# Nanobody variants against an RsaL-like helix-turn-helix protein

Target, an RsaL-like HTH domain-containing protein from Chromobacteriaceae: MKQTKLDPRVLRKQLGLNQTDFWGRIGITQSGGCRYESGRPMPKPVRAVLGVVYLGEKIEPYEDLREAA

Starting nanobody (VHH), 126 residues: QVQLQESGGGLVQAGGSLRLSCAASGNTSNIATMGWYRQAPGKERELVASILKIGTAFYADSVKGRFTISRDNAKNTVYLQMNSLKPEDTAVYYCAALKYYSLGGEIYLSSENNYWGQGTQVTVSS

The predicted pose of the binder on its target:
């Protein structure tokens, strides 16, 4: 069966957070978050931060590029 | 597939305490969140507490200061310590887990990744 890309509304509701608290934890306004939940595509950096903050993921592509020195 | 097994429910006097446990079994990889919900007769199911894999916990206002959620990742078990119980806390308490999948650098998570236990009755008498 097909897997749906990260749906932030599902995650938020399962945690019991309103939009202000959920999105504010990663620096996004309530209105910005509302648009993502309504179908506005989330940029890759936003998806990566959600993965780190709420899922405990280590998102390598951006960290590896930023570590190049 | 994840199976969730609640335990610890029962009858308790107002002011008393109970500790609920929920053990996850089956395919327990990538469990992002676990939590407790409750449903009283005639009401909608509501969040009681939730906890991230990294340990951050969230609580409904009605239980803050009285209930504590904790998680043992090695045992894939979540606990709810309920203190200072009130008759209003009477409900069926459900354990929930939300899984996600990571493939090719993408994260996949939807309502199809929610798993629920069968529920355990908590009754608080006055």
């Amino acid at each position: 069966m097909k897997q749906t890309k990260l749906d932030p509304r599902v995650l938020r509701k399962q945690l019991g957070l309103n939009q202000t608290d959920f999105w504010g934890r990663i620096g996004i306004t309530q209105s910005g978050g509302c648009r993502y939940e309504s179908g506005r595509p989330m940029p890759k950096p936003v998806r990566a931060v959600l993965g780190v903050v709420y899922l405990g993921e280590k998102i390598e592509p951006y960290e590896d590029l930023r570590e190049a020195a | 597939q994840v199976q969730l097994q609640e335990s610890g429910g029962g009858l308790v006097q107002a002011g008393g305490s109970l500790r609920l446990s929920c053990a996850a079994s089956g395919n327990t990889s990538n469990i992002a969140t676990m939590g407790w919900y409750r449903q009283a007769p005639g009401k909608e199911r509501e969040l009681v507490a939730s906890i991230l894999k990294i340990g951050t916990a969230f609580y409904a206002d009605s239980v803050k200061g009285r209930f504590t959620i904790s998680r043992d990742n090695a045992k894939n078990t979540v606990y709810l310590q309920m203190n200072s119980l009130k008759p209003e806390d009477t409900a069926v308490y459900y354990c929930a887990a939300l899984k996600y999948y990571s493939l090719g650098g993408e994260i996949y998570l939807s309502s199809e990744n929610n798993y629920w236990g069968q529920g355990t009755q908590v009754t608080v008498s006055s």

The site comprised the target's N-terminal loop (Lys2 to Asp7), the helix carrying Val10, Leu11, Gln14 and Leu15, and a later stretch including Tyr54, Leu55 and Glu57. The nanobody's CDR3 ran along the N-terminal loop, while CDR1 and CDR2 gathered around target Leu15.

All structures and binding effects were computed, and none was measured. Numbering is sequential along each chain rather than by an antibody scheme, and residues belong to the nanobody unless assigned to the target. Each variant was compared with the parent sequence, meaning the best design up to that point.

## 1. Y101H+L109N

Y101H+L109N was predicted to be damaging. In CDR3, Leu109 had packed against target Leu6, Val10 and Leu11 and formed backbone hydrogen bonds with target Thr4 and Asp7. Asn109 kept only the bond to target Thr4, and Ser50 also lost contact with target Leu15. His101 added a hydrogen bond to target Gln3. A polar amide on a hydrophobic patch was the likelier liability, although the changes were not separated. The pair was discarded.

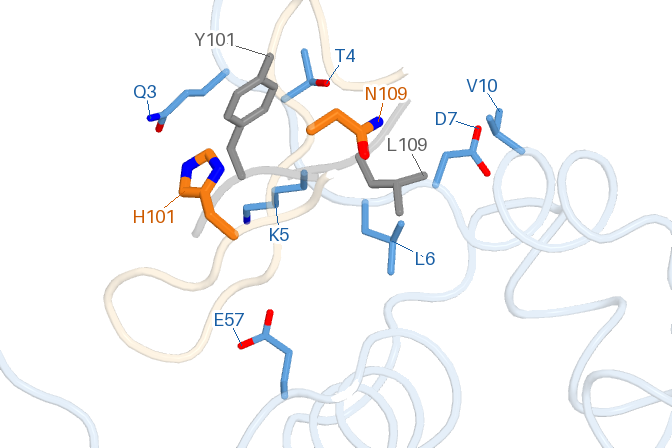
Y101H+L109N near target Gln3, Thr4, Leu6, Asp7 and Val10, with old side chains gray, new ones orange and target residues blue. These views use one predicted model apiece and draw its polar contacts as dashes; a bond that most other predictions lack is treated as absent in the text.

## 2. S102K+L109M

S102K+L109M was computed to be favorable. Ser102 in CDR3 had only grazed target Glu57, whereas the longer, positively charged Lys102 packed against it and formed a salt bridge. Met109 preserved both backbone hydrogen bonds and lay against target Leu11 and Leu55, keeping the position hydrophobic. Either change could have supplied the gain, and both entered the parent sequence.

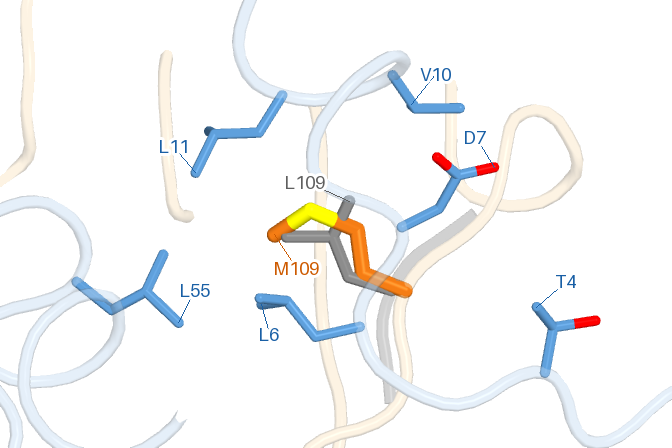
L109M among target Leu6, Val10, Leu11 and Leu55.

## 3. L98I

L98I was expected to reduce affinity. Leu98 in CDR3 had covered target Val10, Leu11 and Gln14, but Ile98 reached only the glutamine. Isoleucine branches closer to the backbone, which probably kept it from the two hydrophobic residues. Leucine was retained.

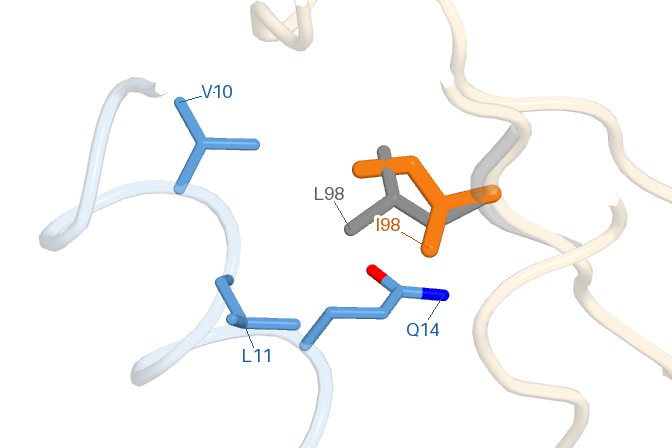
L98I beside target Val10, Leu11 and Gln14.

## 4. S50F+Y108L

S50F+Y108L was predicted to be severely damaging. Ser50 in CDR2 had donated a hydrogen bond to the backbone of target Leu15, which Phe50 could not do, although it packed on target Leu15 and Leu17. Leu108 in CDR3 kept the tyrosine's contacts with target Gln3, Thr4 and Lys5.

The nanobody shifted on the target. Some new contacts formed, but Tyr37 lost its hydrogen bond to target Gln14, and Leu52 left target Leu15. Crowding by the phenyl ring was a plausible cause, though neither change was tested alone. Both were rejected.

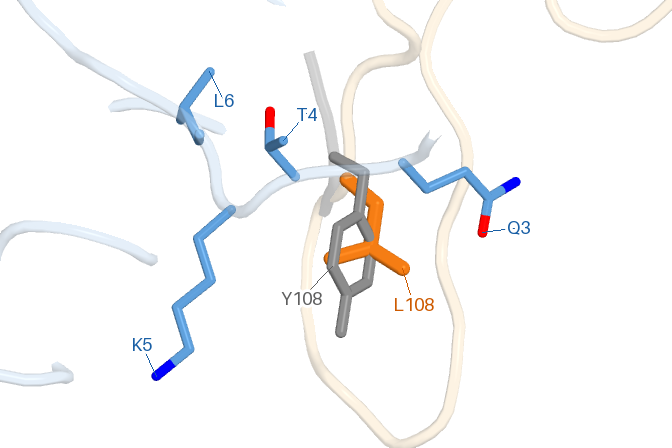
Y108L against target Gln3, Thr4 and Lys5.

## 5. S110G

S110G was expected to enhance affinity. Neither serine nor glycine at this CDR3 position made more than marginal contact with the target. Nearby, Glu112 gained a hydrogen bond to target Thr4, while Glu106 stopped packing on target Lys5. Glycine may have let the loop settle differently, making the benefit indirect. The change was carried forward.

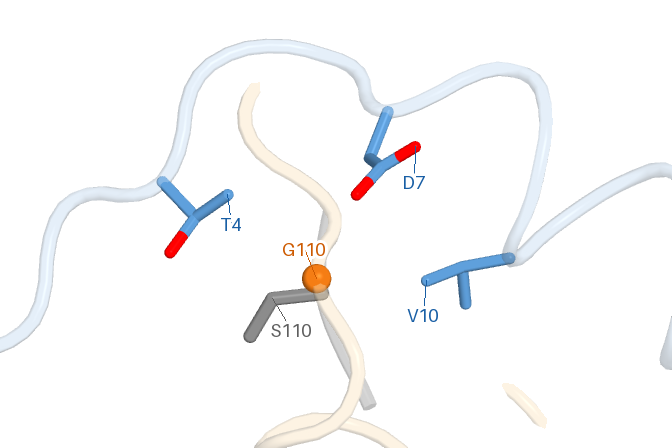
S110G near target Thr4, Asp7 and Val10.

## 6. Y100F

Y100F was computed to be strongly unfavorable. Tyr100 in CDR3 had packed on target Leu55 and Glu57 and hydrogen-bonded to the glutamate. Without the hydroxyl, Phe100 lost that acidic partner and lay against target Leu6, Leu11 and Leu55. The added hydrophobic contact evidently did not make up for the polar anchor, and tyrosine stayed.

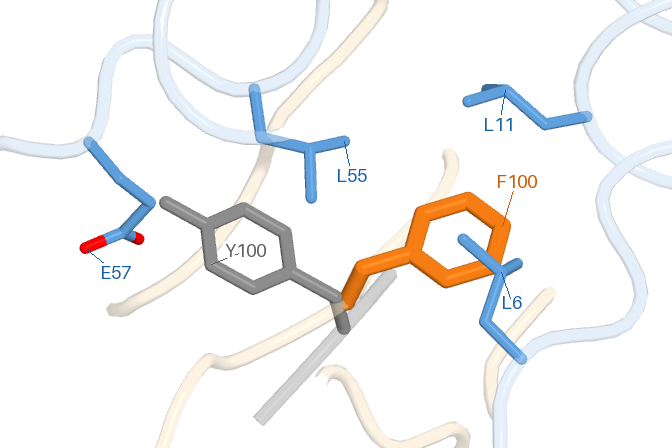
Y100F with target Leu6, Leu11, Leu55 and Glu57.

## 7. S111N

S111N was predicted to be tolerated, with no clear gain. Both side chains at this CDR3 position merely brushed target Val10, and the amide found no partner on the target. The parent sequence was kept.

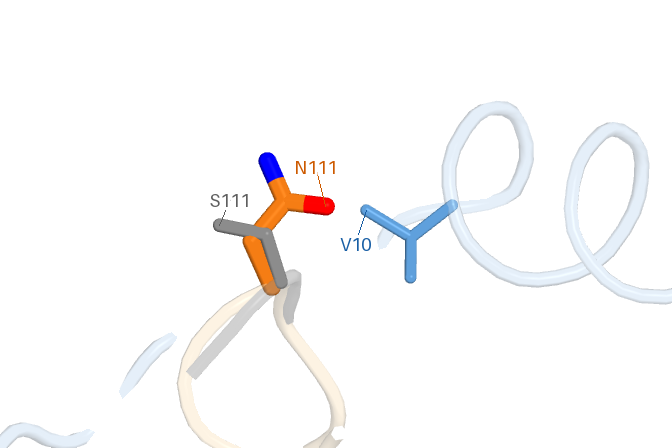
S111N near target Val10.

## 8. T56I+L103I

T56I+L103I was computed to be neutral. Position 56 in CDR2 remained at the fringe of target Arg25, and position 103 in CDR3 had no persistent contact with either side chain. Neither isoleucine found a surface to pack against, and neither was adopted.

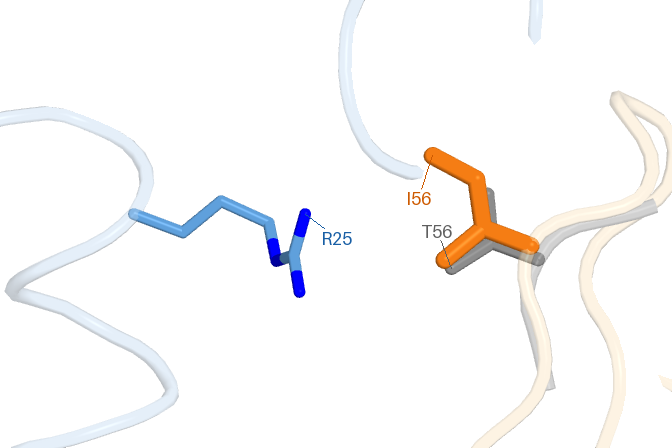
T56I near target Arg25.

## 9. L98I

L98I, now in the parent sequence containing Gly110, was computed to be unfavorable. As before, packing on target Val10 and Leu11 disappeared, and this time Asn114 also lost its hydrogen bond to target Gln14. The repeat suggested that shape mattered here as well as hydrophobicity. Leu98 remained.

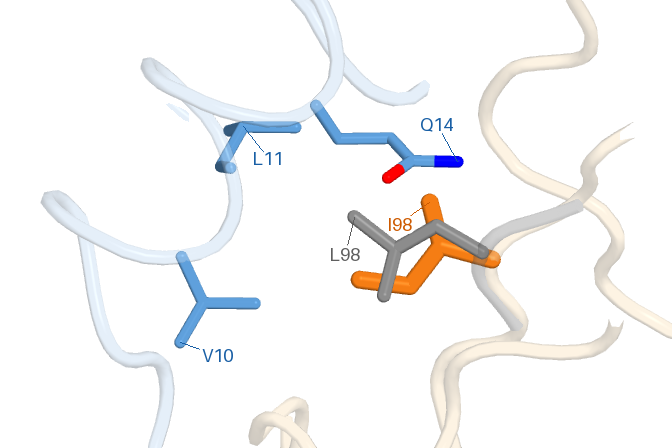
L98I facing target Val10, Leu11 and Gln14.

## 10. N114I

N114I was predicted to be advantageous. Asn114 in CDR3 had packed on target Gln14 and hydrogen-bonded to it. Ile114 gave up the bond but kept the packing and extended it to target Val10. Framework Tyr37 also lost a bond to the backbone of target Gln14. Covering more nonpolar helix surface apparently outweighed both losses, and the change joined the parent sequence.

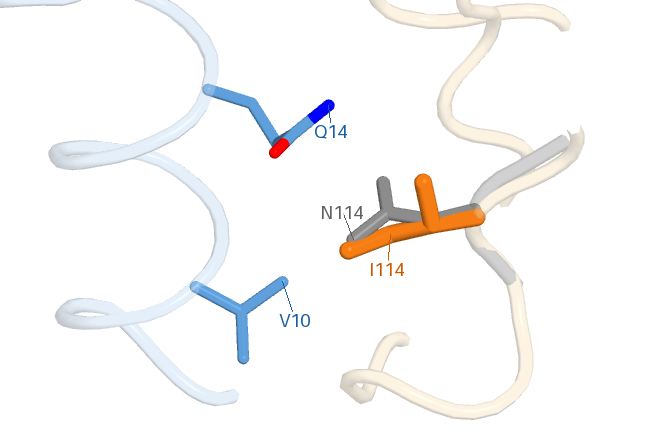
N114I beside target Val10 and Gln14.

## 11. T33S+S111E

T33S+S111E was expected to leave affinity about the same. Thr33 in CDR1 had packed on target Leu15, which the smaller serine only skimmed, and Glu111 remained peripheral to target Val10. Elsewhere, Leu47 lost its packing on target Leu15, while Lys53 gained a salt bridge with target Glu57 and Glu112 met target Lys2. These shifts may have offset one another. The pair was not kept.

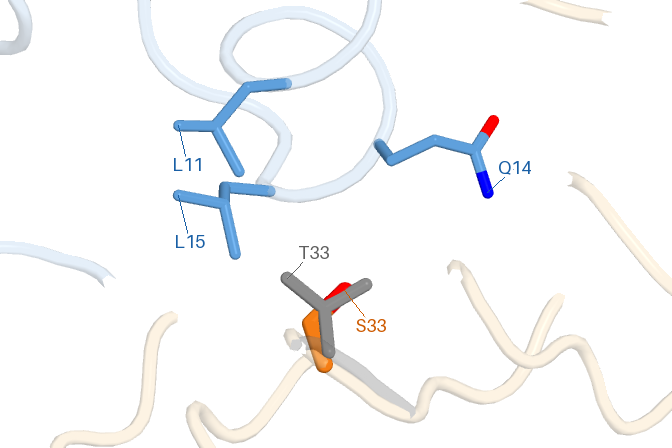
T33S near target Leu11, Gln14 and Leu15.

## 12. S111E

On its own, S111E was predicted to be tolerated. Like serine and asparagine, glutamate made only glancing contact with target Val10, consistent with a position outside the core interface. It offered no advantage and was dropped.

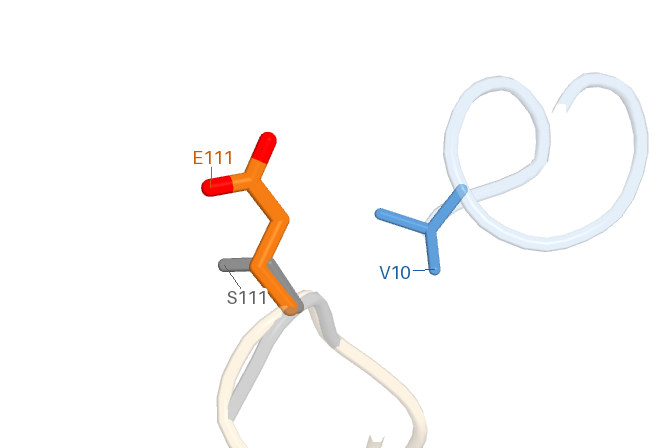
S111E near target Val10.

## 13. L52H

For L52H, the computed effect was unfavorable. His52 in CDR2 kept the leucine's contacts with target Leu15 and Tyr54 and added a hydrogen bond to the latter's backbone. However, Leu47 and Ser50 both lost their hold on target Leu15, with the serine bonding to the backbone of target Gln14 instead. The polar ring seemed to disturb the surrounding cluster, so Leu52 was retained.

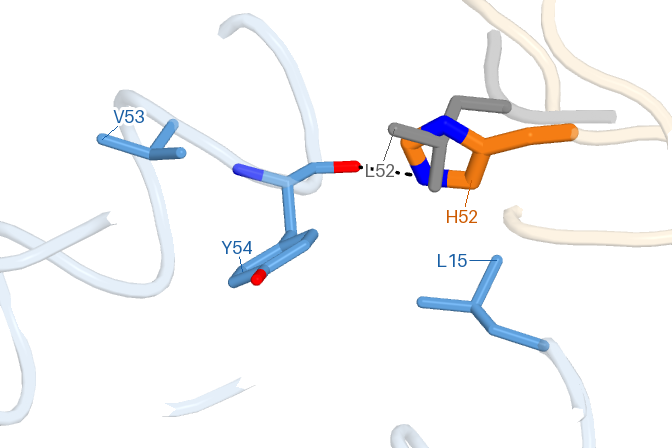
L52H with target Leu15, Val53 and Tyr54.

## 14. K53S

K53S was computed to have little effect. Lys53 in CDR2 had hydrogen-bonded to the backbone of target Leu55, which the short serine scarcely reached. The bond appeared dispensable, perhaps because a flexible lysine gains little from being held in place. The parent sequence stood.

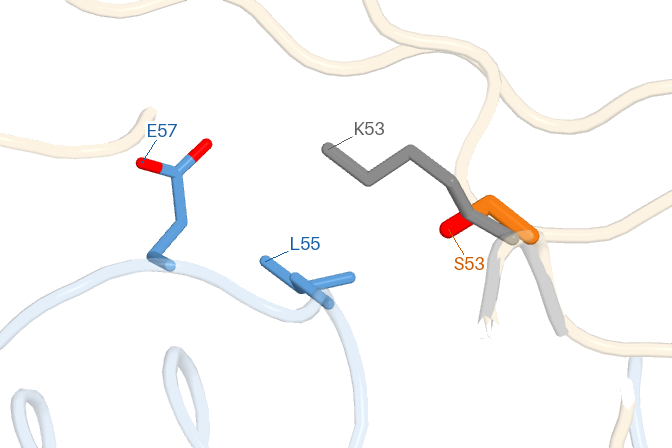
K53S near target Leu55 and Glu57.

## 15. T33S

T33S alone was predicted to be tolerated. Removing the methyl group again loosened contact with target Leu15, while Lys53 gained packing on target Leu55 and a salt bridge with target Glu57. With no net benefit, Thr33 was kept.

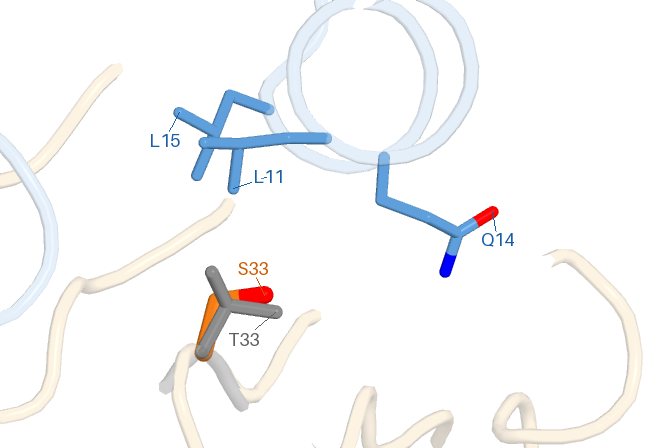
T33S beside target Leu11, Gln14 and Leu15.

## 16. K53S+L103R

No appreciable change in affinity was expected from K53S+L103R. Ser53 again lacked the hydrogen bond to target Leu55, and Arg103, like the leucine, only grazed target Gln3. Neither change was carried forward.

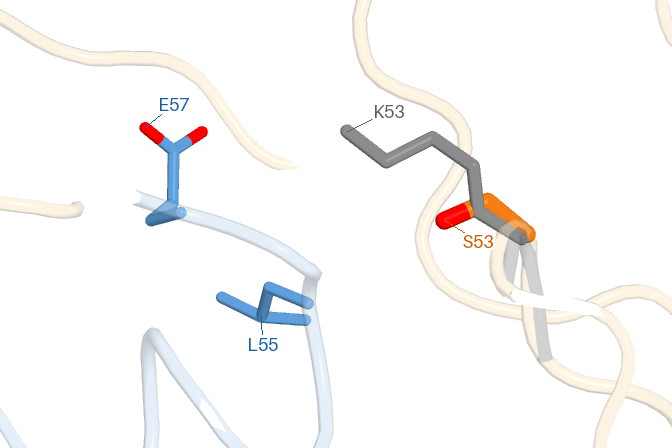
K53S beside target Leu55 and Glu57.

## 17. L103R

By itself, L103R was computed to be neutral. The leucine's slight contact with target Gln3 gave way to no lasting contact at all. Accepting either a hydrophobic or a charged side chain suggested an exposed position. Leu103 stayed.

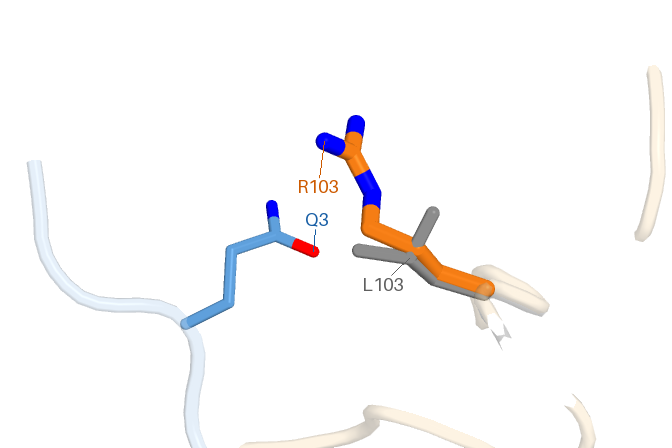
L103R near target Gln3.

## 18. E106L

E106L was predicted to be tolerated. Glu106 in CDR3 had formed a salt bridge with target Arg47, whereas Leu106 lay only loosely near target Lys5 and Arg47. The ion pair apparently contributed little, as is common when water competes for the charges. The change was not adopted.

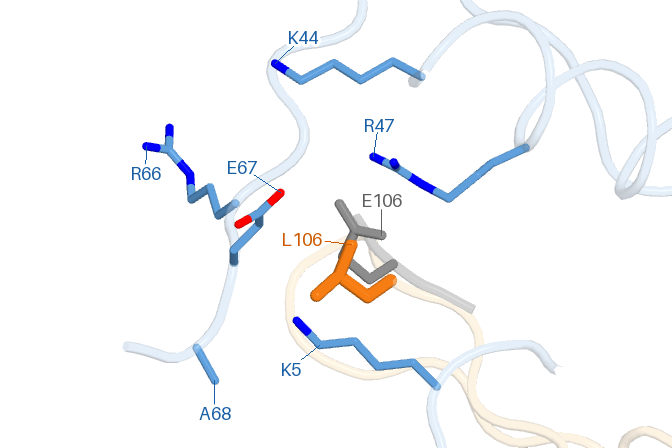
E106L with target Lys5, Lys44 and Arg47.

## 19. T33S+L103R

T33S+L103R was expected neither to enhance nor to reduce affinity. Ser33 again made weaker contact with target Leu15. Arg103 formed a hydrogen bond to target Gln3, but its absence from the other arginine variants suggested an unreliable interaction. The parent sequence was retained.

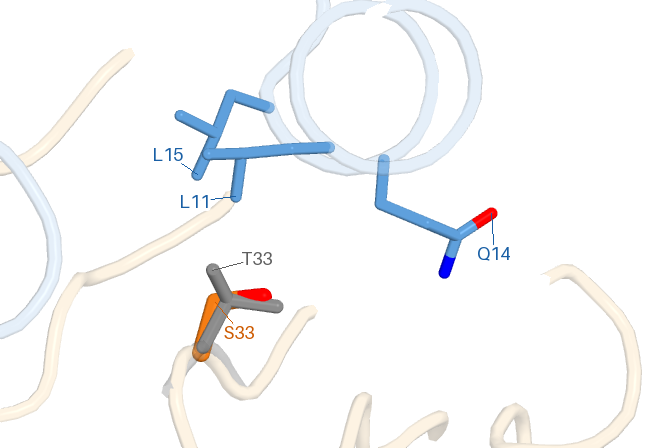
T33S with target Leu11, Gln14 and Leu15.

## Final design and target preferences

The best design carried S102K+L109M+S110G+N114I. It was predicted to be far more favorable than the starting nanobody, and its interface was modelled with confidence.

Final sequence: QVQLQESGGGLVQAGGSLRLSCAASGNTSNIATMGWYRQAPGKERELVASILKIGTAFYADSVKGRFTISRDNAKNTVYLQMNSLKPEDTAVYYCAALKYYKLGGEIYMGSENIYWGQGTQVTVSS

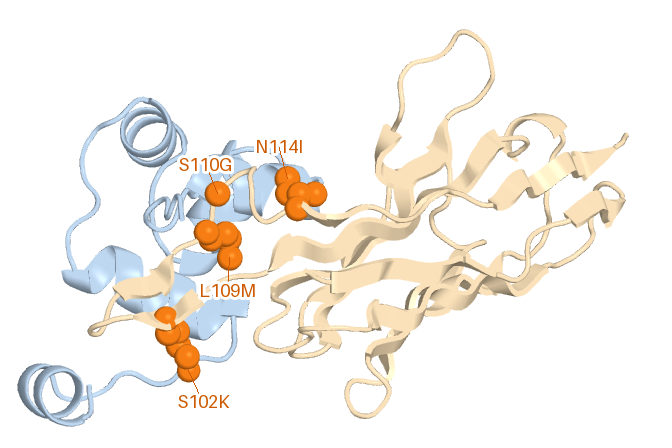
The final complex, with the target pale blue, the nanobody pale orange and side chains that differ from the start as orange spheres.

The predictions favored hydrophobic cover of target Leu6, Val10, Leu11 and Leu55, supplied by Leu98, Ile107, Met109 and Ile114. Backbone hydrogen bonds from positions 107 and 109 secured the target's N-terminal loop, and glycine was preferred to serine at 110. At target Glu57, they favored the hydroxyl of Tyr100, with Lys102 adding a salt bridge whose benefit was not isolated from that of Met109. Around target Leu15, the favored arrangement combined a small hydrogen-bonding Ser50 with nonpolar Leu52 and Phe58, the last of which was never varied.

The predictions argued against phenylalanine at 100, isoleucine at 98 and histidine at 52. Asparagine at 109 and a bulky ring at 50 were also suspect, though each was seen only alongside another change. Positions 33, 53, 56, 103, 106 and 111 accepted the replacements tried without a clear gain or loss.